Reading mutations in a minibinder against a head-tail connector protein

The target is a head-tail connector protein from Paenibacillus larvae, or possibly one domain of it: GDQTLSTLLESAKEYLANTGVKESNNYLYKLAVMVWVSIYYEMDDRTLDKLKQSLQTMILQLREVPAT

The starting design is a 93-residue minibinder: NDDDDDEEAEDKFMVAEIELFLKALRESRKISESIGGKVSDSPEALKEIRAIFERLLPEYFKEARKYGFDPEEVISSFIGIEEGVKQMINILN

Modelled complex:
């Protein structure tokens, strides 16, 4: 499937918001979005768990100091 | 200004950042595959990855200016993207 990155960006923002991470100019937030998009592009089951762990760590760090 | 037009420019720049990240990650993974080991243990591979980012930096600054961002304000984000790519290829390797 050839998805536009604009659609993936919107999906990443919605996913992170549902986990309690608000959109921000924070570098860590931008990296979390990029990792989420990489998970979508990576269809290999062997690396998927490692990418999800990395994303979860970023989510926890972002929620620990919430910014508005 | 805080209306929707400002957020649209930020989103478009972020799309450009994601495109650069994915391109850099794809190229860096080819380097990782060619050495058959961890990139962090290969000074030659690290130099090749740095060269990828040196080539991408002018394009990154051009995109930043296109959407109204000062290159000096975004350089730390670019450096962070490079570090993120290095971490990602260690995970994917």
């Amino acid at each position: 499937g050839d998805q536009t990155l604009s659609t993936l960006l919107e999906s990443a923002k919605e996913y992170l918001a549902n986990t309690g991470v608000k959109e921000s100019n924070n570098y860590l937030y931008k990296l979390a979005v990029m990792v989420w998009v990489s998970i979508y592009y990576e269809m290999d089951d062997r690396t998927l768990d490692k990418l999800k762990q990395s994303l979860q760590t970023m989510i926890l760090q972002l929620r620990e100091v919430p910014a508005t | 200004n805080d209306d929707d037009d400002d957020e649209e420019a930020e989103d478009k720049f972020m799309v450009a950042e994601i495109e650069l990240f994915l391109k850099a990650l794809r190229e860096s993974r080819k380097i990782s595959e060619s050495i058959g080991g961890k990139v962090s243990d290969s000074p030659e591979a690290l130099k090749e990855i740095r060269a990828i980012f040196e080539r991408l930096l002018p394009e990154y600054f051009k995109e930043a200016r296109k959407y109204g961002f000062d290159p000096e304000e975004v350089i730390s984000s670019f450096i962070g993207i490079e570090e993120g790519v290095k971490q990602m290829i260690n995970i994917l390797n």

The site is mostly helical. From the binder's first helix, M14, I18, F21 and L22 cover a largely hydrophobic surface that includes target L9, V33, M34 and Y41, while binder D11 and E17 form salt bridges with target K13 and K30. A binder loop carrying G80 and I81 meets target Y27 and M34, and the fourth helix rests against target T47, K50 and L51.

All structures and outcomes here are computed predictions, not measurements. Each trial mutates the best binder so far, called the parent. Residues belong to the binder unless marked as the target's.

Trial 1. Does D11T with F21T, both in the first helix, improve predicted binding?

Result: No, it is a large regression. In the parent, D11 pairs with target K13, despite lying near the like charge of target E23, and F21 covers target M34. Threonine supplies neither the charge nor the ring. The variant cannot be placed reliably on the target, and either mutation could be responsible.

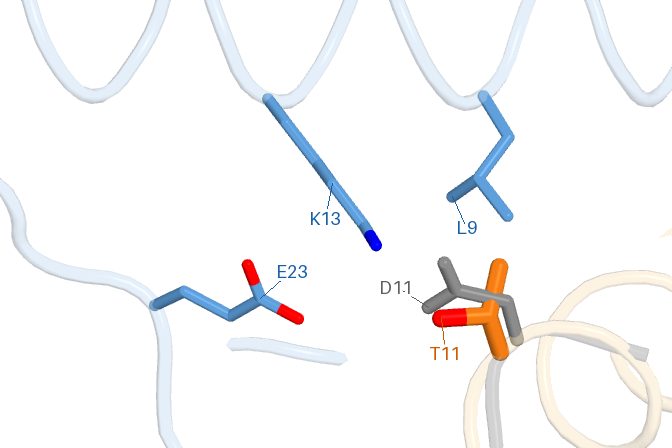
D11T overlaid on the parent's pose, with the old side chain gray, the new one orange and target L9, K13 and E23 blue. Throughout, dashed lines are the polar contacts of just the one model drawn; the discussion ignores those that don't recur across predictions.

Trial 2. Does L25V with L92N improve or worsen binding?

Result: Neither; the prediction is about neutral, and the parent stays. L25, in the first helix, only grazes target S38, while L92, in the fourth, lies against target T47 and L51. Neither replacement holds a contact, which suggests that these leucines contribute little here.

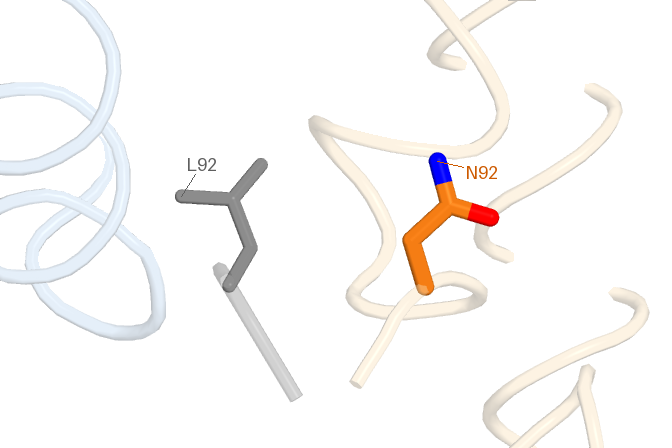
L92N, with the parent overlaid on the new pose and no target residue near enough to draw.

Trial 3. How does a variant with S77K and G80I bind compared with the parent?

Result: It is predicted to bind far more weakly. S77, in the third helix, brushes target K30, and G80 makes a backbone hydrogen bond to target Y27. Glycine allows loop shapes that branched isoleucine resists, a possible cause, but the variant has no dependable placement and the mutations are not separated.

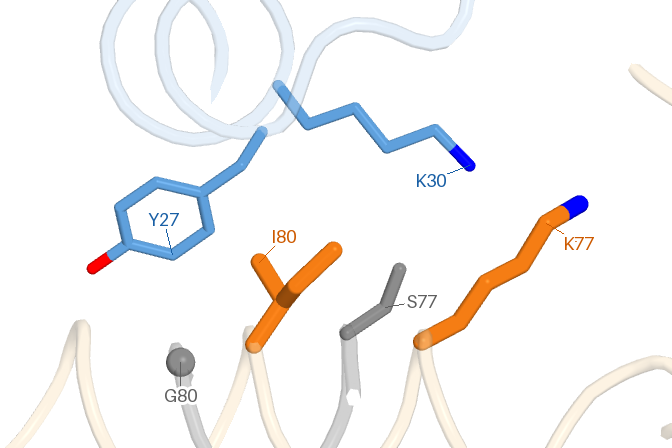
S77K and G80I beside target Y27 and K30.

Trial 4. If only mutations that improve binding are worth having, does I81M in the loop qualify?

Result: It qualifies; predicted binding rises sharply, and this becomes the parent. I81 touches target M34, whereas methionine has no lasting contact. The gains appear in the first helix, where V15, E17 and F21 reach target L5, M34 and V35, respectively. The G80 hydrogen bond goes, as do the contacts of M88 with target L51 and L92 with target T47. Flexible methionine may let the binder settle more fully onto its first helix.

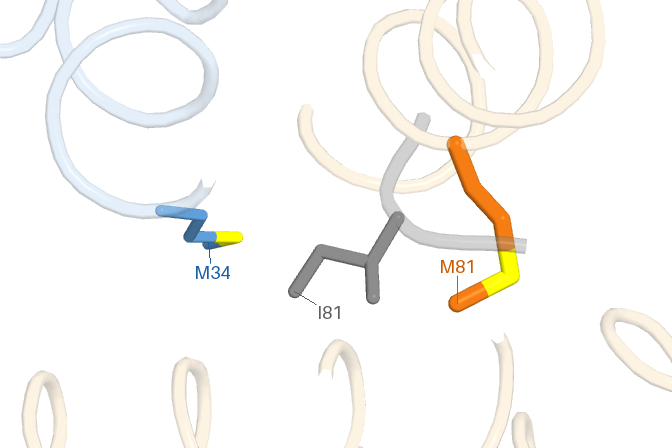
I81M beside target M34.

Trial 5. Is G80K, in the same loop, expected to keep, gain or lose binding?

Result: It is expected to lose a great deal. G80 now only skims target Y27 and L31, while lysine lies against that tyrosine and makes a backbone hydrogen bond to it. However, F21 leaves target V35, and L22 and R26 leave target E42. The local gain seems to come at the first helix's expense.

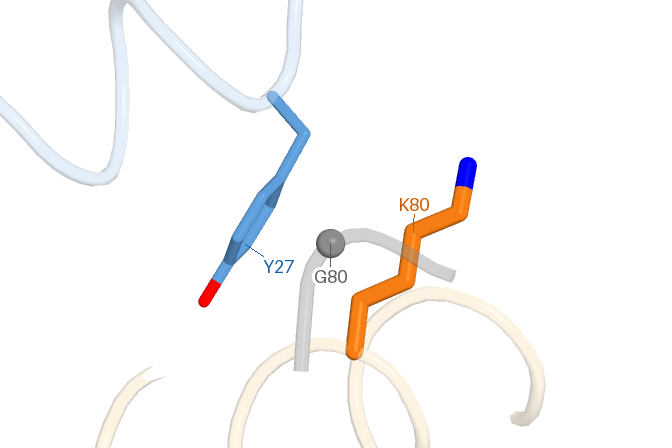
G80K beside target Y27.

Trial 6. L25F in the first helix: keep or toss?

Result: Keep; modelled binding improves, and L25F joins I81M in the parent. Leucine hardly reaches target S38, but phenylalanine rests against target E42 and T47. Meanwhile, F21 trades target V35 for target L31. The larger ring probably spans a gap that leucine and the earlier valine leave open.

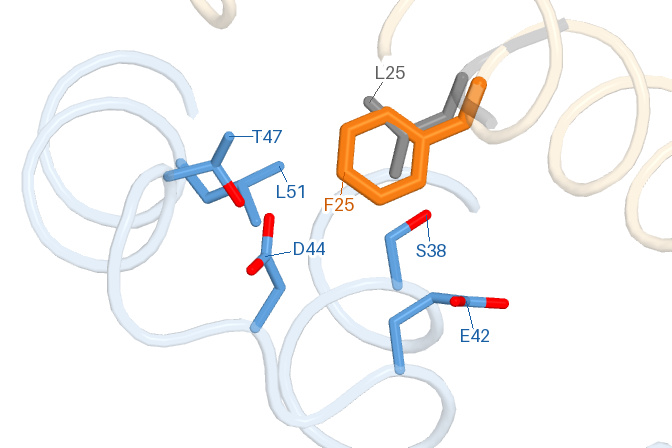
L25F among target S38, E42, D44, T47 and L51.

Trial 7. Is E83M, in the fourth helix, an improvement?

Result: No, the prediction is a severe regression. E83 lies against target Y27 and L31, a reminder that charged side chains also offer carbon surface. Methionine holds neither contact. M81 and M88 engage the target, while F25 loses target E42 and T47, and R29 loses its salt bridge to target E42. The binder appears to shift as a whole.

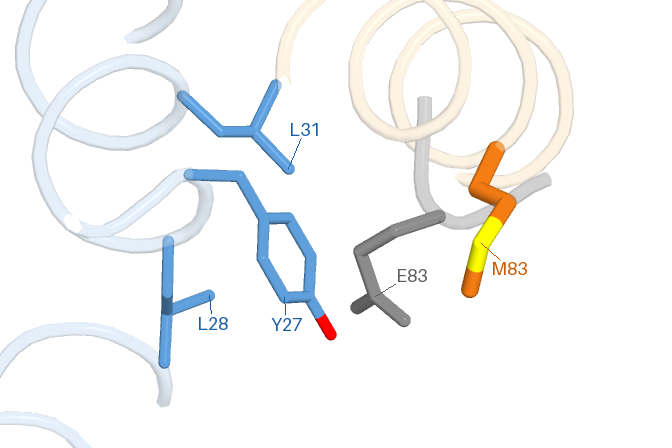
E83M near target Y27, L28 and L31.

Trial 8. Does Q87L, also in the fourth helix, help or hurt?

Result: Neither; computed binding is about the same, so the parent stands. Glutamine's hydrogen bond to target S54 gives way to leucine's hydrophobic contacts with target V35 and M58. Elsewhere, E17 loses target M34 and F21 loses target L31. The gains and losses plausibly cancel.

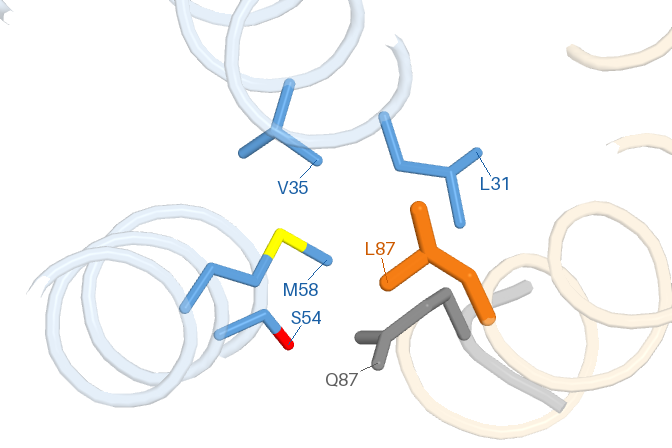
Q87L among target L31, V35, S54 and M58.

Trial 9. How does Y60G with I75P, in the second and third helices, compare with the parent?

Result: Its predicted binding is much weaker. Neither original residue is in regular contact with the target, yet the variant has no trustworthy bound position. Glycine removes a large side chain and proline interrupts helical hydrogen bonding, so either may damage the binder's own fold.

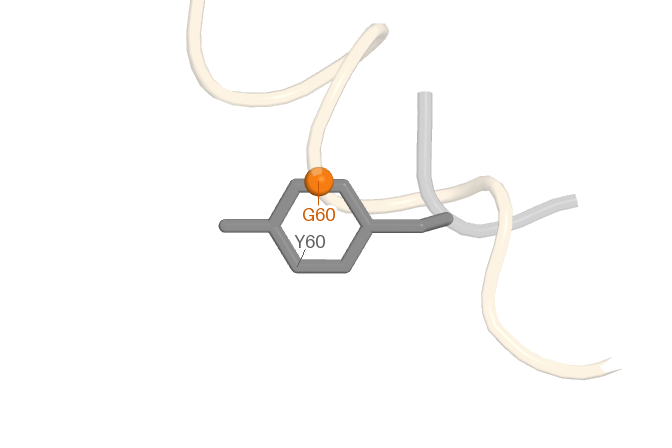
Y60G overlaid on the parent's pose, with no target residue near enough to draw.

Trial 10. With room only for improvements, does S76P in the third helix make the cut?

Result: It doesn't; predicted binding falls steeply. Serine lightly touches target Y27, and proline has no stable partner. F25 and R29 lose target E42, while M81 and M88 move onto target M34 and L51. The shift resembles that in trial 7, perhaps because proline distorts the helix leading into the loop.

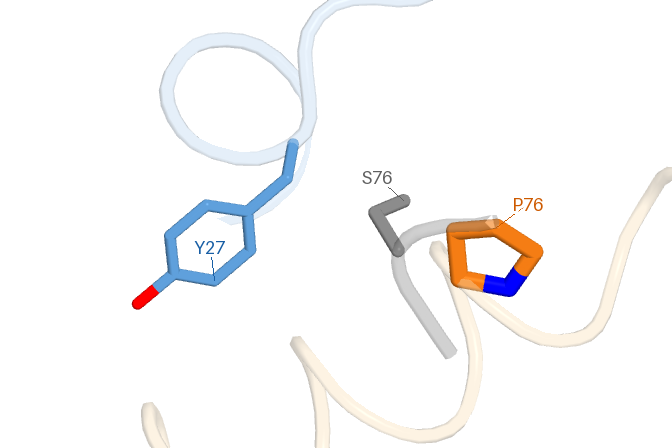
S76P beside target Y27.

Trial 11. Should we expect S77I to keep, gain or lose binding?

Result: Expect a large loss. S77 has no persistent contact in this parent, and isoleucine finds target K30. But L22 loses target E42, F25 loses target T47, and R29 loses a salt bridge to target D44. Again M81 and M88 engage, suggesting that the new contact tips the binder away from a better arrangement.

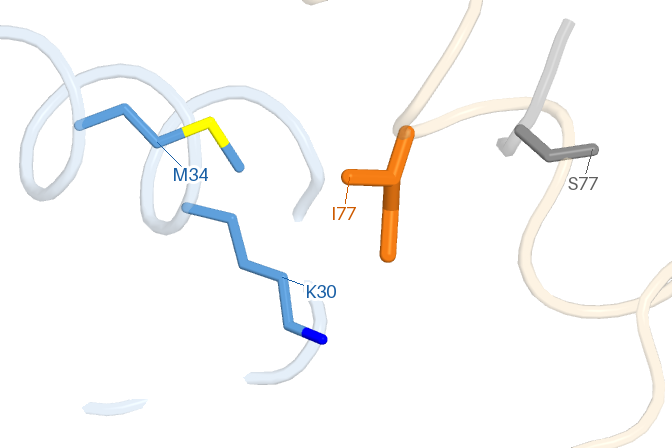
S77I near target K30 and M34, with the parent overlaid on the new pose.

Trial 12. E19K in the first helix: keep or toss?

Result: Either; predicted binding is essentially unaffected, and the parent retains E19. Lysine turns a like-charge pairing with target D2 into a salt bridge and preserves the contact with target L5. The contacts do not explain the lack of benefit, though water often blunts the value of surface charge pairs.

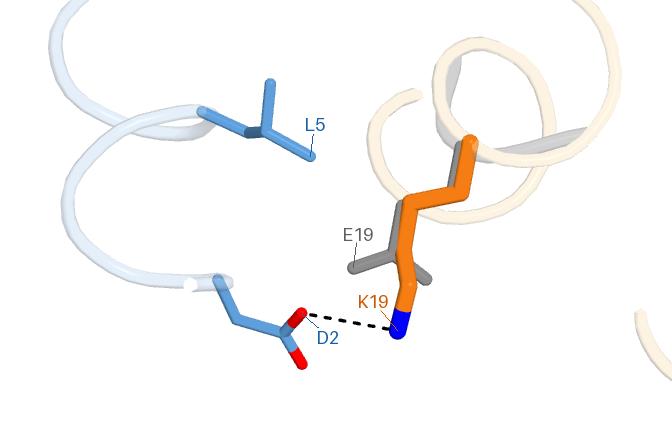
E19K beside target D2 and L5.

Trial 13. Does F21W with R26S, both in the first helix, represent an improvement?

Result: Yes, predicted binding improves, and both mutations enter the parent. Tryptophan keeps phenylalanine's contacts with target L31 and M34 and adds hydrogen bonding to target S38 and the backbone of target M34. Serine gives up the R26 salt bridge to target E42. L22 and F25 also leave that glutamate, gaining target V37 and S38, respectively, and I18 gains target V33. Tryptophan's ring NH is a tempting explanation, but neither mutation is tested alone.

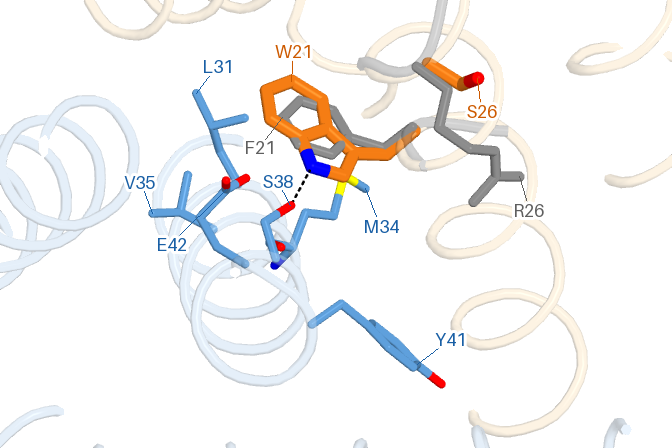
F21W and R26S with target L31, M34, V35, S38, Y41 and E42.

Trial 14. On this new parent, does S77I improve or worsen binding?

Result: It worsens predicted binding. Serine skims target N25, Y27 and K30, whereas isoleucine settles against that lysine. M88 and L92 gain contacts, but E17 loses target M34, I18 loses target L5, and W21 loses its hydrogen bond to the target backbone. Once more, the first helix seems to pay.

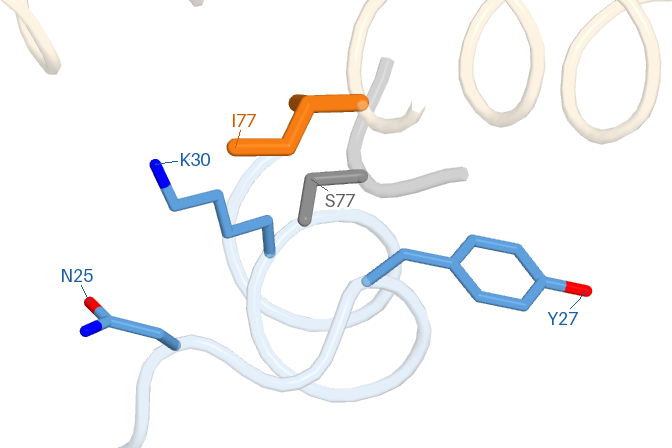
S77I beside target N25, Y27 and K30.

Trial 15. How does S77K alone bind relative to the parent?

Result: It is modelled to bind about as well, and is not carried forward. Lysine drops serine's faint contacts, and I18 loses target V33. Size alone therefore seems not to be isoleucine's problem; flexible lysine may simply swing clear. This also casts suspicion on G80I in trial 3, although the parent differs.

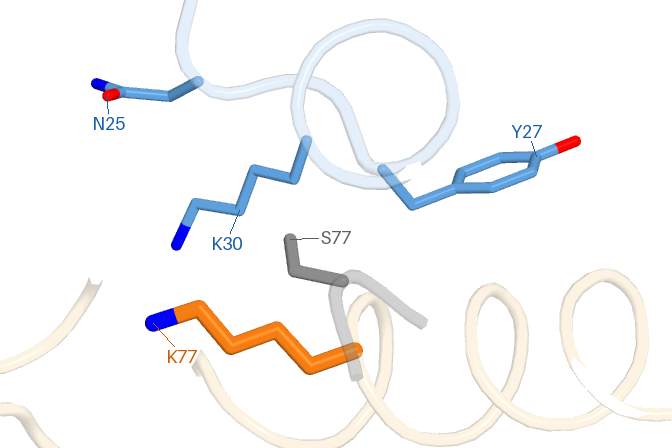
S77K beside target N25, Y27 and K30.

Trial 16. If a variant must improve binding to earn its place, does W21F with E83M qualify?

Result: It doesn't; computed binding drops a long way. Phenylalanine still touches target L31 and M34 but cannot make tryptophan's hydrogen bonds. Methionine loses the hold of E83 on target Y27 and L31, and D11, E17 and I18 shed contacts too. Both mutations may contribute, in unknown shares.

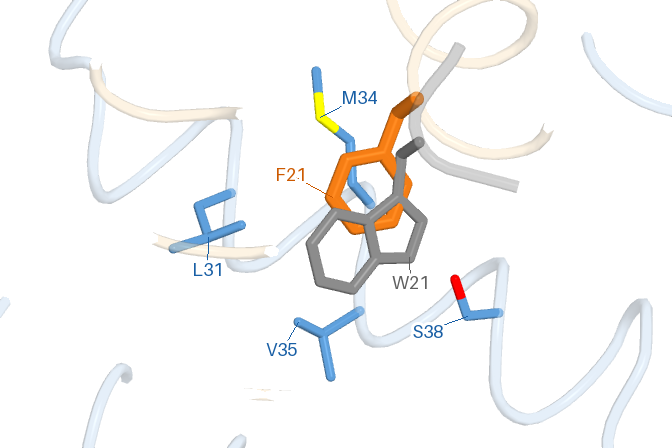
W21F among target L31, M34, V35 and S38.

Trial 17. Is S77I with E83M likely to keep, gain or lose binding?

Result: It is predicted to lose heavily. Isoleucine presses against target Y27 and K30, while M83 retains only a glancing contact with target Y27. M81 and M88 gain contacts as E17, I18 and W21 lose some. The setback exceeds that of S77I alone on this parent, suggesting that E83M adds to the harm.

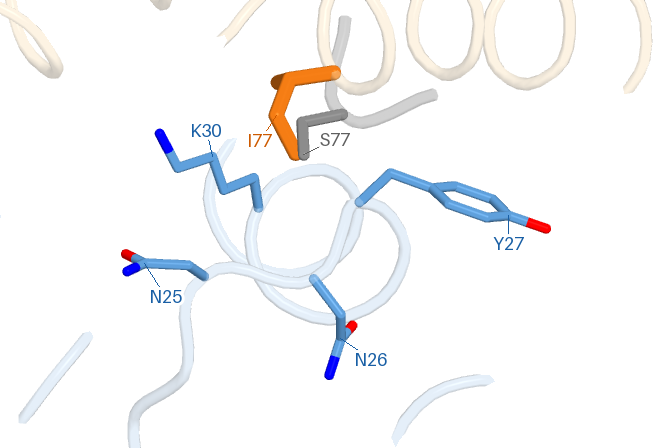
S77I near target N25, N26, Y27 and K30.

Trial 18. E83M with Q87L: keep or toss?

Result: Either; modelled binding is about level, and the parent stays. This time M83 finds target L28 and L31, while L87 keeps target L31 and exchanges the hydrogen bond to target S54 for contact with target V35 and M58. N90 bonds to that serine instead, though W21 loses its bond to the target backbone. Leucine may compensate for E83M by forming a continuous hydrophobic patch with it.

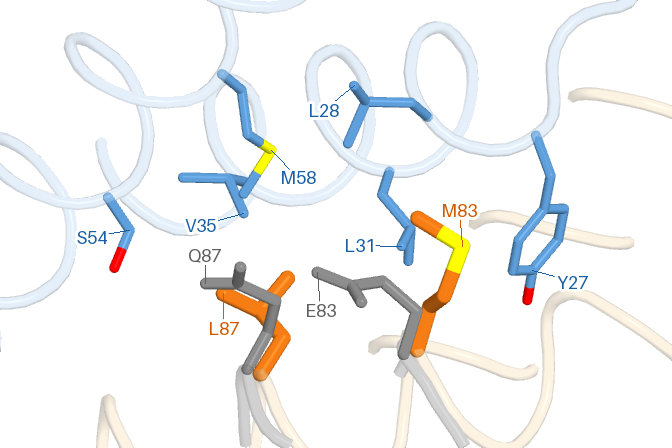
Q87L and E83M with target Y27, L28, L31, V35, S54 and M58.

Trial 19. Does E7K, early in the first helix, together with Q87L improve on the parent?

Result: No; predicted binding is neither better nor worse, and neither mutation is retained. E7 has no regular partner, while lysine forms a salt bridge with target E23 but also approaches positive target K13. L87 again swaps a hydrogen bond for hydrophobic contacts, and E17 and W21 lose some of their hold. Each mutation seems to bring a cost along with its benefit.

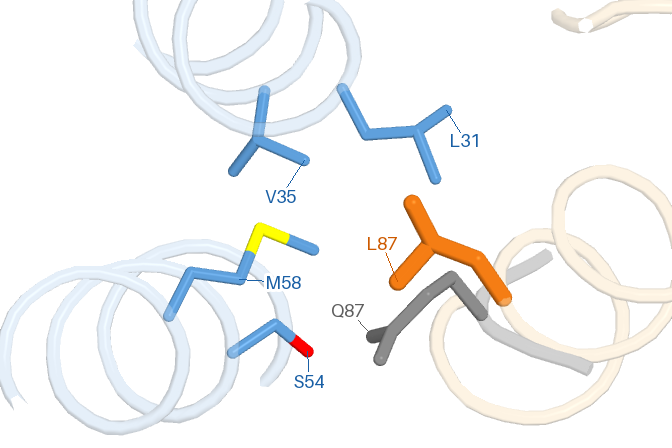
Q87L among target L31, V35, S54 and M58.

The best design comes from trial 13. It carries F21W, L25F, R26S and I81M, has a confidently modelled interface, and is predicted to bind far better than the start: NDDDDDEEAEDKFMVAEIELWLKAFSESRKISESIGGKVSDSPEALKEIRAIFERLLPEYFKEARKYGFDPEEVISSFIGMEEGVKQMINILN

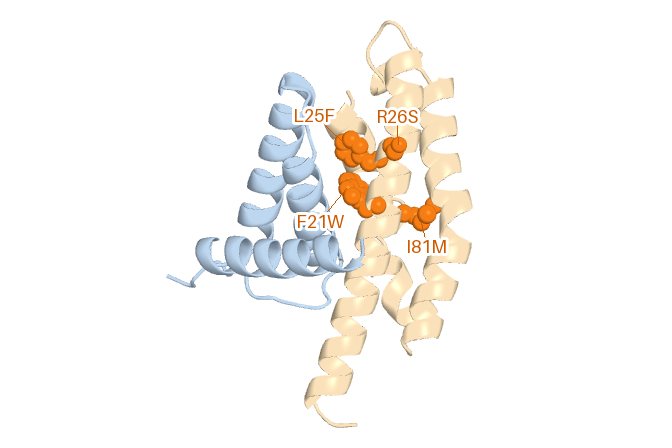
The final complex, with the target pale blue, the binder pale orange and side chains that differ from the start as orange spheres.

What does this target want from a binder? The predictions favor an interface carried by the first helix. Hydrophobic M14, V15, I18 and L22 cover target L5, L9, V33, V37 and Y41. Position 21 suits tryptophan, tested alongside serine at 26, whose ring both covers target L31 and M34 and offers hydrogen bonding. Position 25 suits a large aromatic, which ends up against target S38 and L51. Around them, acidic D11 and E17 pair with target K13 and K30, and basic R29 with target E42.

Elsewhere, the predictions favor glycine at 80, methionine at 81, serine or lysine at 77, and glutamate at 83, where methionine is tolerated only alongside leucine at 87. Position 87 accepts glutamine or leucine, and hydrophobic I91 covers target L51. Charge reversals at 7 and 19 show no benefit in the variants tried. The things to avoid are proline in the third helix, isoleucine at 77, and new contacts near the loop that come at the cost of the first helix's fit.